The target is a blue (type 1) copper domain-containing protein from Pseudomonadota: MSRQDSRKGRAPVLALLLALAPMASTAWAAEHEVQILKYTFTPGELTIKPGDTVTWLNVEKRVSHSVLFIATGEESERFFPGEQWSRTFDQAGRFDYRCGPHPEMKGAVIVAP

The starting binder is an antibody Fv: VH: QVQLQESGPGLVKPSETLSLTCTVSGFLIRNYVWHWVRQAPGKGLEWLGVITPKLGTKYNTPFTSRLTISVDTSKNQFSLKLSSVTAADTAVYYCARGKQGAFDHWGQGTLVTVSS VL: EIVLTQSPDFQSVTPKEKVTITCRASQSIDDLLHWYQQKPDQSPKLLIKHASTLVSGIPSRFSGSGSGTDFTLTINSLEAEDAATYYCQQIDGLIATFGQGTKLEIK

The two are predicted to dock like this:
Amino acid sequence: MSRQDSRKGRAPVLALLLALAPMASTAWAAEHEVQILKYTFTPGELTIKPGDTVTWLNVEKRVSHSVLFIATGEESERFFPGEQWSRTFDQAGRFDYRCGPHPEMKGAVIVAP
Amino acid sequence: QVQLQESGPGLVKPSETLSLTCTVSGFLIRNYVWHWVRQAPGKGLEWLGVITPKLGTKYNTPFTSRLTISVDTSKNQFSLKLSSVTAADTAVYYCARGKQGAFDHWGQGTLVTVSS
Amino acid sequence: EIVLTQSPDFQSVTPKEKVTITCRASQSIDDLLHWYQQKPDQSPKLLIKHASTLVSGIPSRFSGSGSGTDFTLTINSLEAEDAATYYCQQIDGLIATFGQGTKLEIK
Repeated sequence: MSRQDSRKGRAPVLALLLALAPMASTAWAAEHEVQILKYTFTPGELTIKPGDTVTWLNVEKRVSHSVLFIATGEESERFFPGEQWSRTFDQAGRFDYRCGPHPEMKGAVIVAP
Repeated sequence: QVQLQESGPGLVKPSETLSLTCTVSGFLIRNYVWHWVRQAPGKGLEWLGVITPKLGTKYNTPFTSRLTISVDTSKNQFSLKLSSVTAADTAVYYCARGKQGAFDHWGQGTLVTVSS
Repeated sequence: EIVLTQSPDFQSVTPKEKVTITCRASQSIDDLLHWYQQKPDQSPKLLIKHASTLVSGIPSRFSGSGSGTDFTLTINSLEAEDAATYYCQQIDGLIATFGQGTKLEIK
């Protein structure tokens, strides 16, 4: 009476797990928009992923604005109604900012791991 | 080195559509606002309209029924179509970049003549 | 609509003189007034933005002043190459208007 060996079915499971890991790393960077109207950044807080780009669009009638990052002191050029400014964020963290000429106008970009 | 260059037919028949394209090099078109301006022979500058890539268009009031301005961000171009033209539409047509409310870069201009 | 009215329409001028051109807006535009020079058969060239800011590369004999409704372009010590037509321009809510132009000729 010969006995059948059932132990050979376990090797394929390990190979399947290795094949799935590389596909998770192929996501494309996204673009996000912050609109500026009535001295307000909308959304006021924006959560993005590393590698994403944020574009600030000035929708005011007359007033120019800028984006001044509080921790570094880096400031965009001023951009006027209908104009925009963009920045790509590669590092996780919280990036608090304000308008340079209008210090009460505040916002944040949160880059989630 | 930044250039704006108008292109299109220099002669258009009455009642037909005038069509021009402005090709932009040295800037990303999505970052600024873009204008069309014309000048009839011996006359002053006349603003026609503006396009922003994300906020759309605004037109000078006399042209709202005849004028279409469009943008193709993949080609870095914006265009003008003016329908139902007459001899009064004979002019040099300029494209221009808007920055900080001023027009700091202009194309060389192209004369369009409306004639039978 | 904001109307810009220039004065004079035409001026015959002598080299080395000071020349003043005015632009009046039909309503306040703060300092958002710009000046252009256009020579025969050429595109307009931006001289001054925001009433008084001289554009890089423009000779220092050009200056601008004003705010609200009354604006002035000044050419201190006119040169022969300054013979041109000058325009003011504003933009409000993405809608632009030009003044009618001021033509300067050399005597």

The site combines strand residues, including Glu33, Leu57, Gly82, Glu83 and Gln84, with loops carrying Val59, Lys61, Arg62, Glu77 and Phe80. Target residues have no prefix, while H: and L: mark the binder's heavy and light chains, each numbered sequentially.

Initially, H:Gln100, L:Leu32 and L:His50 gather around Phe80, H:Val33 rests on Gly82, and H:Leu55 covers Leu57 and Val59. Salt bridges join H:Lys54 to Glu33, H:Lys99 to Glu77 and L:Asp92 to Arg62.

Every structure and binding outcome here is predicted, and none is measured. Each design is built from the best so far, called the baseline, and compared with it.

## Design 1: H:33, H:54 and H:98

The variant with H:Val33Thr, H:Lys54Asp and H:Gly98Lys is predicted to be a far worse binder than the baseline. It has no reliable pose, so its contacts are unknown. Aspartate might repel Glu33, the former partner of H:Lys54, but no single mutation can be blamed.

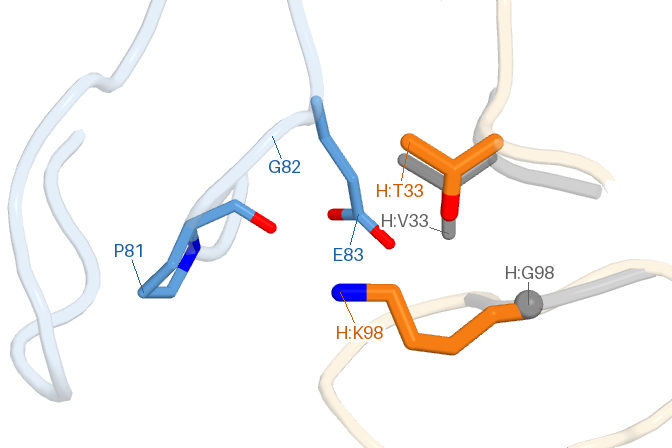
H:Val33Thr and H:Gly98Lys are overlaid on the baseline pose near Pro81, Gly82 and Glu83, with old side chains gray, new ones orange and target residues blue. These views use one predicted model apiece and draw its polar contacts as dashes; only those that persist from model to model count as bonds in the text.

## Design 2: H:30

The H:Arg30Ser variant, set against the baseline, is a roughly equivalent binder in the prediction. Arginine only grazes Gln84, whereas serine hydrogen-bonds to it through the backbone, without evident benefit. The baseline stays.

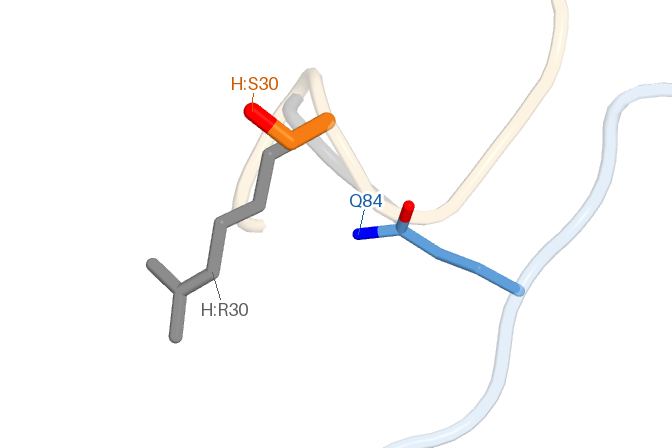
H:Arg30Ser is shown beside Gln84.

## Design 3: H:30, H:52 and H:54

Carrying H:Arg30Ser, H:Thr52Leu and H:Lys54Arg, the binder is expected to attach less firmly. H:Leu52 settles against Gly82, while H:Arg54 keeps the Glu33 salt bridge but loses the packing against Leu57. Since H:Arg30Ser alone is about neutral, the cost probably involves one or both CDR-H2 mutations.

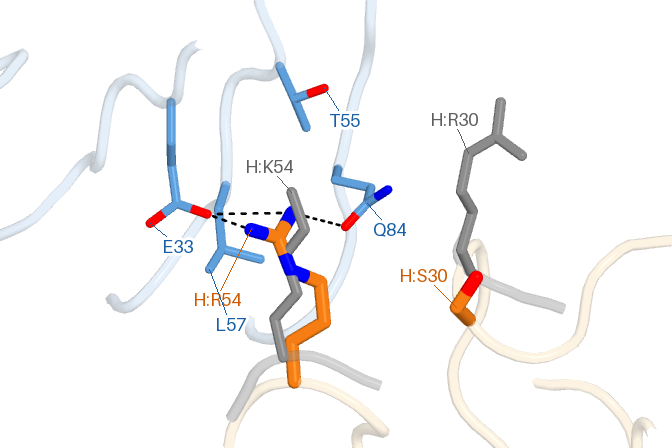
H:Lys54Arg and H:Arg30Ser appear with Glu33, Thr55, Leu57 and Gln84.

## Design 4: H:52

Introducing H:Thr52Val increases the predicted affinity. In CDR-H2, threonine hardly reaches Gly82, whereas valine packs against it. Swapping a hydroxyl for a methyl preserves the compact, branched shape, which plausibly suits the flat surface at a glycine. The gain comes despite H:Lys54 losing its Glu33 salt bridge, and this design becomes the baseline.

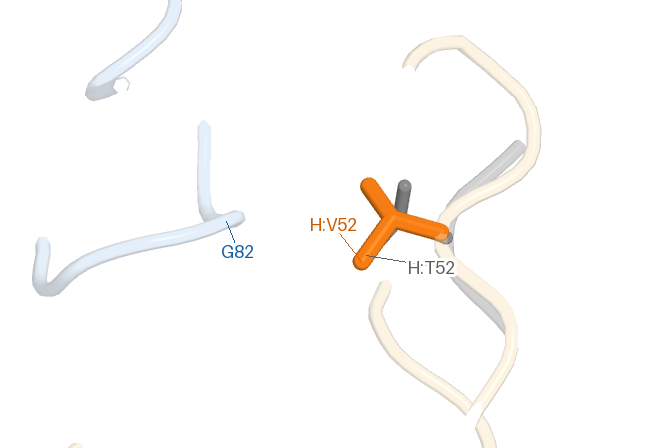
H:Thr52Val is shown beside Gly82.

## Design 5: L:92

The L:Asp92His variant is modelled as a far worse binder than the baseline. Histidine still lies against Arg62, but the salt bridge from this CDR-L3 position disappears. A largely neutral ring is probably a poor substitute for a short, well-placed carboxylate.

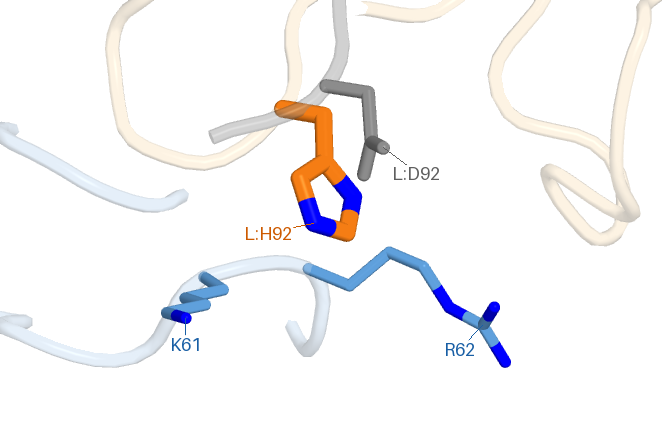
L:Asp92His appears with Lys61 and Arg62.

## Design 6: H:30, H:99 and L:29

With H:Arg30Phe, H:Lys99Asn and L:Ile29Gln, the variant is a weaker predicted binder than the baseline. Two of the baseline's salt bridges vanish, H:Arg30 to Glu31 and H:Lys99 to Glu77, and L:Gln29 merely brushes Arg62. New contacts elsewhere, including a salt bridge from L:Asp31 to Arg78, apparently fail to compensate. The individual effects remain unresolved.

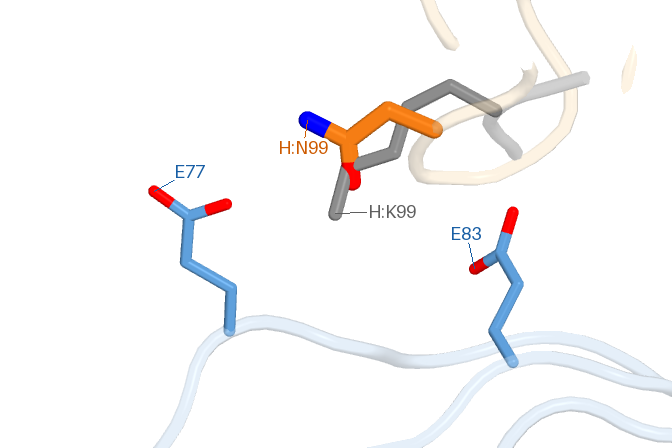
H:Lys99Asn is shown with Glu77 and Glu83.

## Design 7: H:52, H:58 and L:29

Carrying H:Val52Asn, H:Lys58Val and L:Ile29Val, the binder is expected to attach far less firmly. No dependable pose emerges. Of the replaced residues, only H:Val52 has steady contact with the target, so a polar amide facing Gly82 is a suspect, though an unproven one.

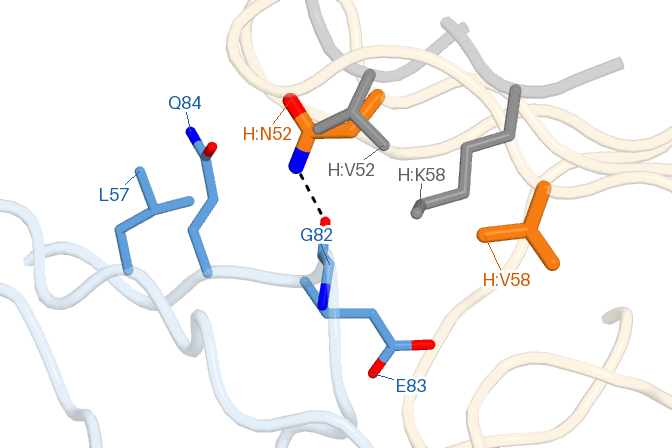
H:Val52Asn and H:Lys58Val appear with Leu57, Gly82, Glu83 and Gln84.

## Design 8: H:100

Introducing H:Gln100Met decreases the computed affinity. Methionine preserves this CDR-H3 residue's packing against Phe80 and its backbone hydrogen bond to Glu83. It cannot donate glutamine's hydrogen bond to the Arg78 backbone, which likely explains the loss.

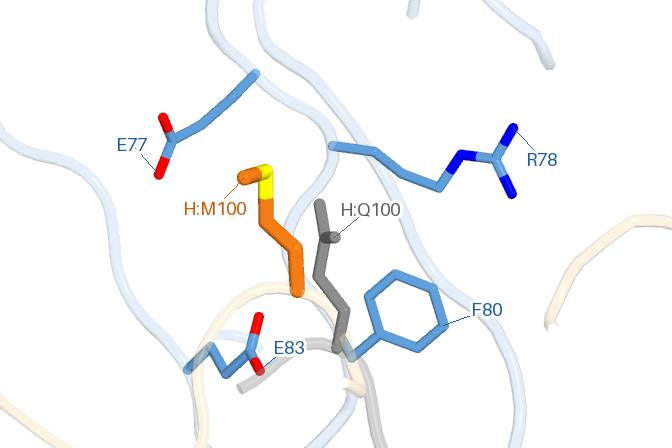
H:Gln100Met is shown among Glu77, Arg78, Phe80 and Glu83.

## Design 9: H:54, H:100 and L:28

The variant with H:Lys54Phe, H:Gln100Met and L:Ser28Lys is predicted to bind far worse than the baseline. There, H:Lys54 lies against Gln84 and hydrogen-bonds to it, whereas phenylalanine finds no lasting contact. H:Met100 again lacks the Arg78 bond, and L:Lys28, like serine, only skims Arg62. The drop exceeds that of H:Gln100Met alone, suggesting an added cost at H:54.

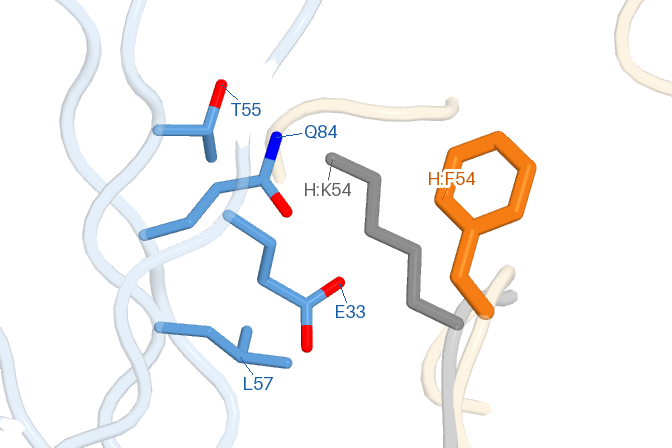
H:Lys54Phe appears with Glu33, Thr55, Leu57 and Gln84.

## Design 10: L:92

The L:Asp92Tyr variant, set against the baseline, is a weaker predicted binder. Tyrosine leans on both Lys61 and Arg62, and L:Leu32 also reaches Arg62. This extra packing seems insufficient to repay the lost Arg62 salt bridge and the lost hydrogen bond from H:Lys54 to Gln84.

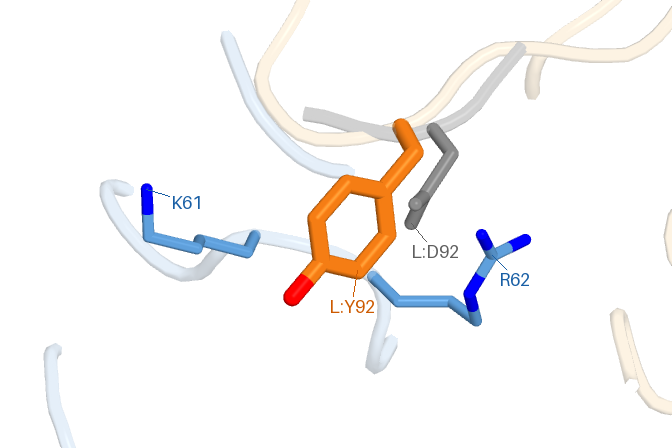
L:Asp92Tyr is shown with Lys61 and Arg62.

## Design 11: L:29, L:32 and L:94

Carrying L:Ile29Val, L:Leu32Ile and L:Leu94Tyr, the binder is expected to attach about as firmly as before. L:Val29 stays clear of the target, and L:Ile32 retains the Phe80 contact. Where L:Leu94 grazes Pro81, tyrosine covers Pro81 and Gly82 and hydrogen-bonds to the latter's backbone. Other polar contacts form too, but hydrogen bonds to the Arg78 and Lys61 backbones break. Gains and losses may cancel, and the mutations are not kept.

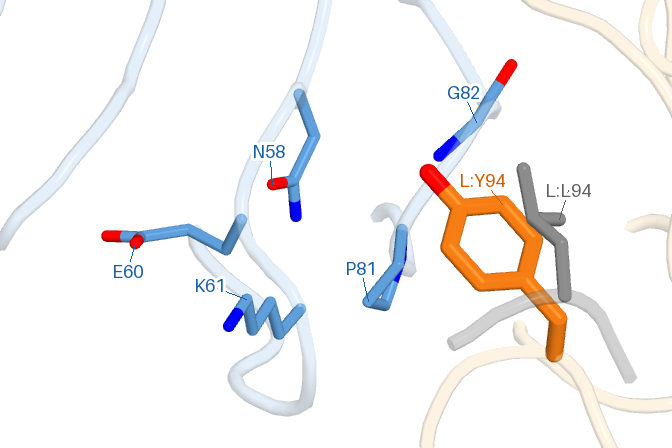
L:Leu94Tyr appears with Asn58, Glu60, Lys61, Pro81 and Gly82.

## Design 12: L:28

Introducing L:Ser28Arg leaves the predicted affinity essentially unchanged. Serine scarcely meets Arg62 and arginine has no steady partner, so this CDR-L1 side chain seems peripheral. Serine stays.

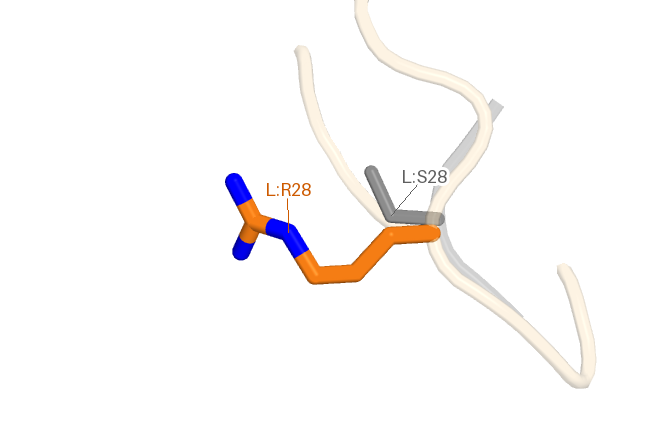
L:Ser28Arg is shown with no target residue near enough to draw.

## Design 13: L:92

The L:Asp92Glu variant is computed to be a worse binder than the baseline. Glutamate retains both the packing and the salt bridge with Arg62, so local contacts do not explain the result. Its extra methylene may shift the pose, consistent with H:Arg30 losing its Glu31 salt bridge.

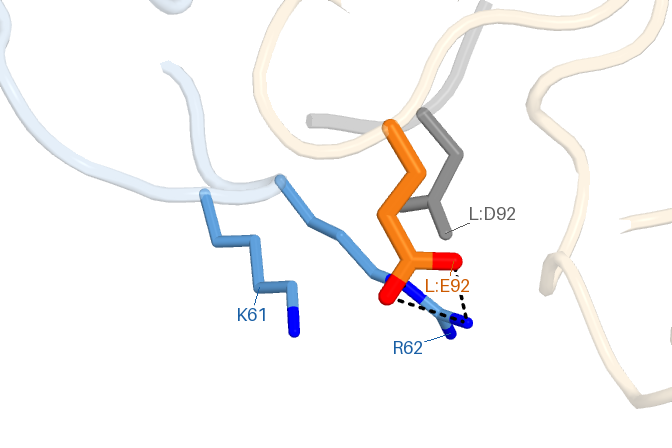
L:Asp92Glu appears with Lys61 and Arg62.

## Design 14: H:31

The H:Asn31Leu variant is a roughly equivalent binder in the prediction. Gln84 loses hydrogen bonds from both this CDR-H1 position and H:Lys54. New salt bridges, L:Asp30 to Arg62 and L:Asp92 to Lys61, may offset that. The baseline keeps asparagine.

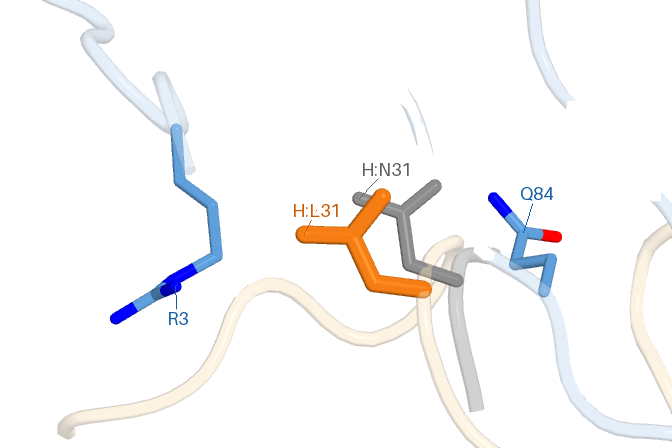
H:Asn31Leu is shown with Arg3 and Gln84.

## Design 15: H:30, H:100 and L:32

Carrying H:Arg30Asn, H:Gln100Met and L:Leu32Glu, the binder is expected to attach far less firmly. Its pose is too uncertain to read. H:Gln100Met is unfavorable alone, and replacing the leucine against Phe80 with a charged residue could deepen the loss.

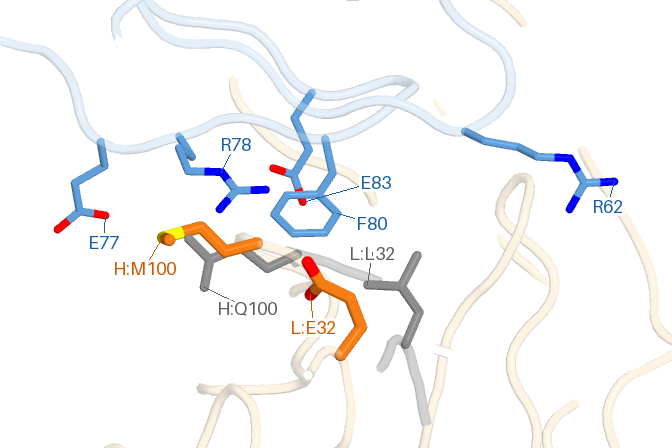
H:Gln100Met and L:Leu32Glu appear with Arg62, Glu77, Arg78, Phe80 and Glu83.

## Design 16: L:93

Introducing L:Gly93Asp increases the predicted affinity. The hydrogen bond between this CDR-L3 backbone and that of Lys61 survives, and the new side chain adds packing against the lysine. Negative charge may also suit this basic loop, although L:Asp93 forms no salt bridge. The mutation joins H:Thr52Val in the baseline.

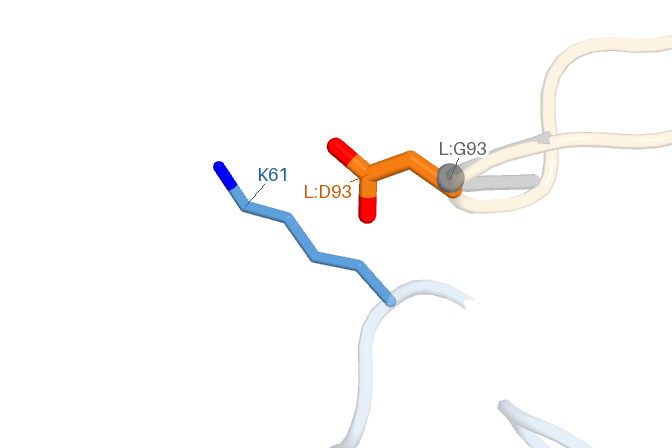
L:Gly93Asp is shown beside Lys61.

## Design 17: H:30, H:55 and H:98

The variant with H:Arg30Ser, H:Leu55Ile and H:Gly98Gln is predicted to be a better binder than the baseline. H:Ile55 spans Leu57 and Val59, where the baseline's leucine covers only Leu57. H:Gln98 turns a glancing contact with Glu83 into a hydrogen bond, and the H:Gly101 backbone adds another, although H:Gln100 releases Arg78. H:Ser30 stays at the margin. Both packing and hydrogen bonding may contribute, but neither is isolated. All three mutations carry forward.

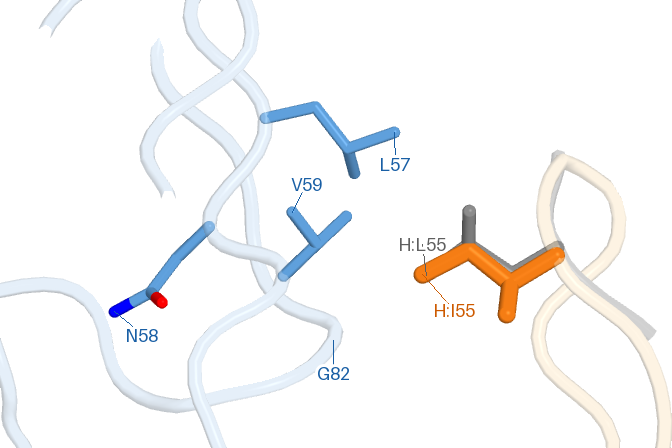
H:Leu55Ile appears with Leu57, Asn58, Val59 and Gly82.

## Design 18: H:52, H:100 and L:93

With H:Val52Tyr, H:Gln100Ile and L:Asp93Tyr, the variant is a far weaker predicted binder than the baseline. Each new side chain still packs against the target. However, H:Ile100 lacks the hydrogen bond that glutamine now makes to Glu77, and L:Tyr93 loses the backbone bond to Lys61. These losses, perhaps with crowding by H:Tyr52 at Gly82, could explain the drop.

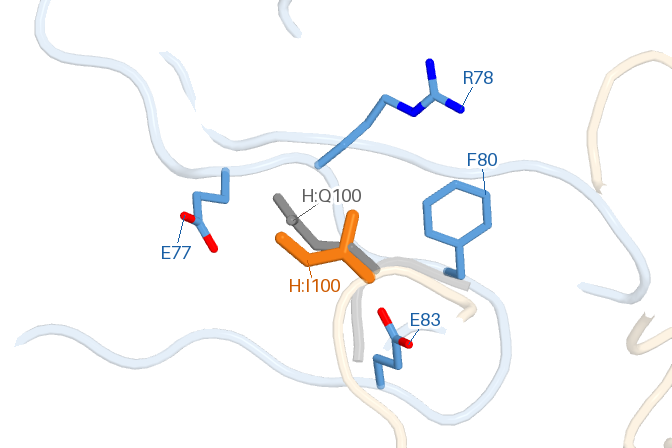
H:Gln100Ile is shown among Glu77, Arg78, Phe80 and Glu83.

## What the target wants

The best overall is design 17, which carries H:Arg30Ser, H:Thr52Val, H:Leu55Ile, H:Gly98Gln and L:Gly93Asp. Its interface is confidently modelled, and its predicted binding is far better than that of the starting antibody.

Its sequence is: VH: QVQLQESGPGLVKPSETLSLTCTVSGFLISNYVWHWVRQAPGKGLEWLGVIVPKIGTKYNTPFTSRLTISVDTSKNQFSLKLSSVTAADTAVYYCARQKQGAFDHWGQGTLVTVSS VL: EIVLTQSPDFQSVTPKEKVTITCRASQSIDDLLHWYQQKPDQSPKLLIKHASTLVSGIPSRFSGSGSGTDFTLTINSLEAEDAATYYCQQIDDLIATFGQGTKLEIK

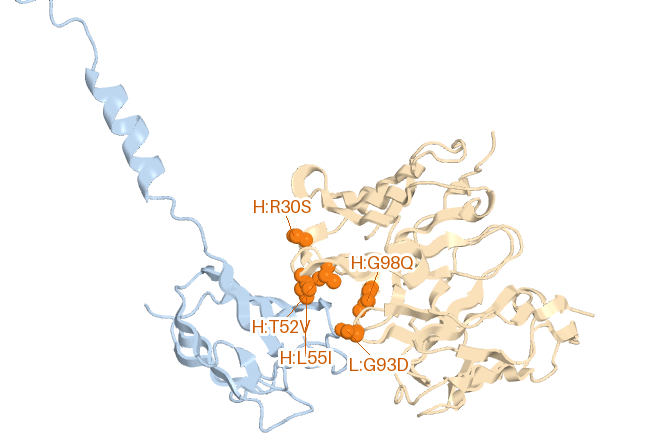
The final complex shows the target in pale blue and the binder in pale orange, with side chains that differ from the start as orange spheres.

The predictions favor compact nonpolar packing in CDR-H2: valine at H:52 against Gly82, and an aliphatic residue at H:55 over Leu57 and Val59. H:Val33 also covers Gly82, and L:Leu32 and L:His50 meet Phe80, though none of these three is tested alone.

Around this packing they favor polar partners. Glutamine at H:100 bonds to Glu77 or the Arg78 backbone, and H:Lys54 bonds to Gln84. Glutamine at H:98 engages Glu83, although it is supported only in combination, as is H:Ile55. Facing Lys61 and Arg62, aspartate is preferred at both L:92 and L:93, and even glutamate falls short at L:92.

The predictions argue against rings at L:92, purely hydrophobic side chains at H:100 and, less certainly, bulky or polar residues at H:52, replacement of H:Lys54 and charge at L:32. H:30, H:31 and L:28 appear more tolerant.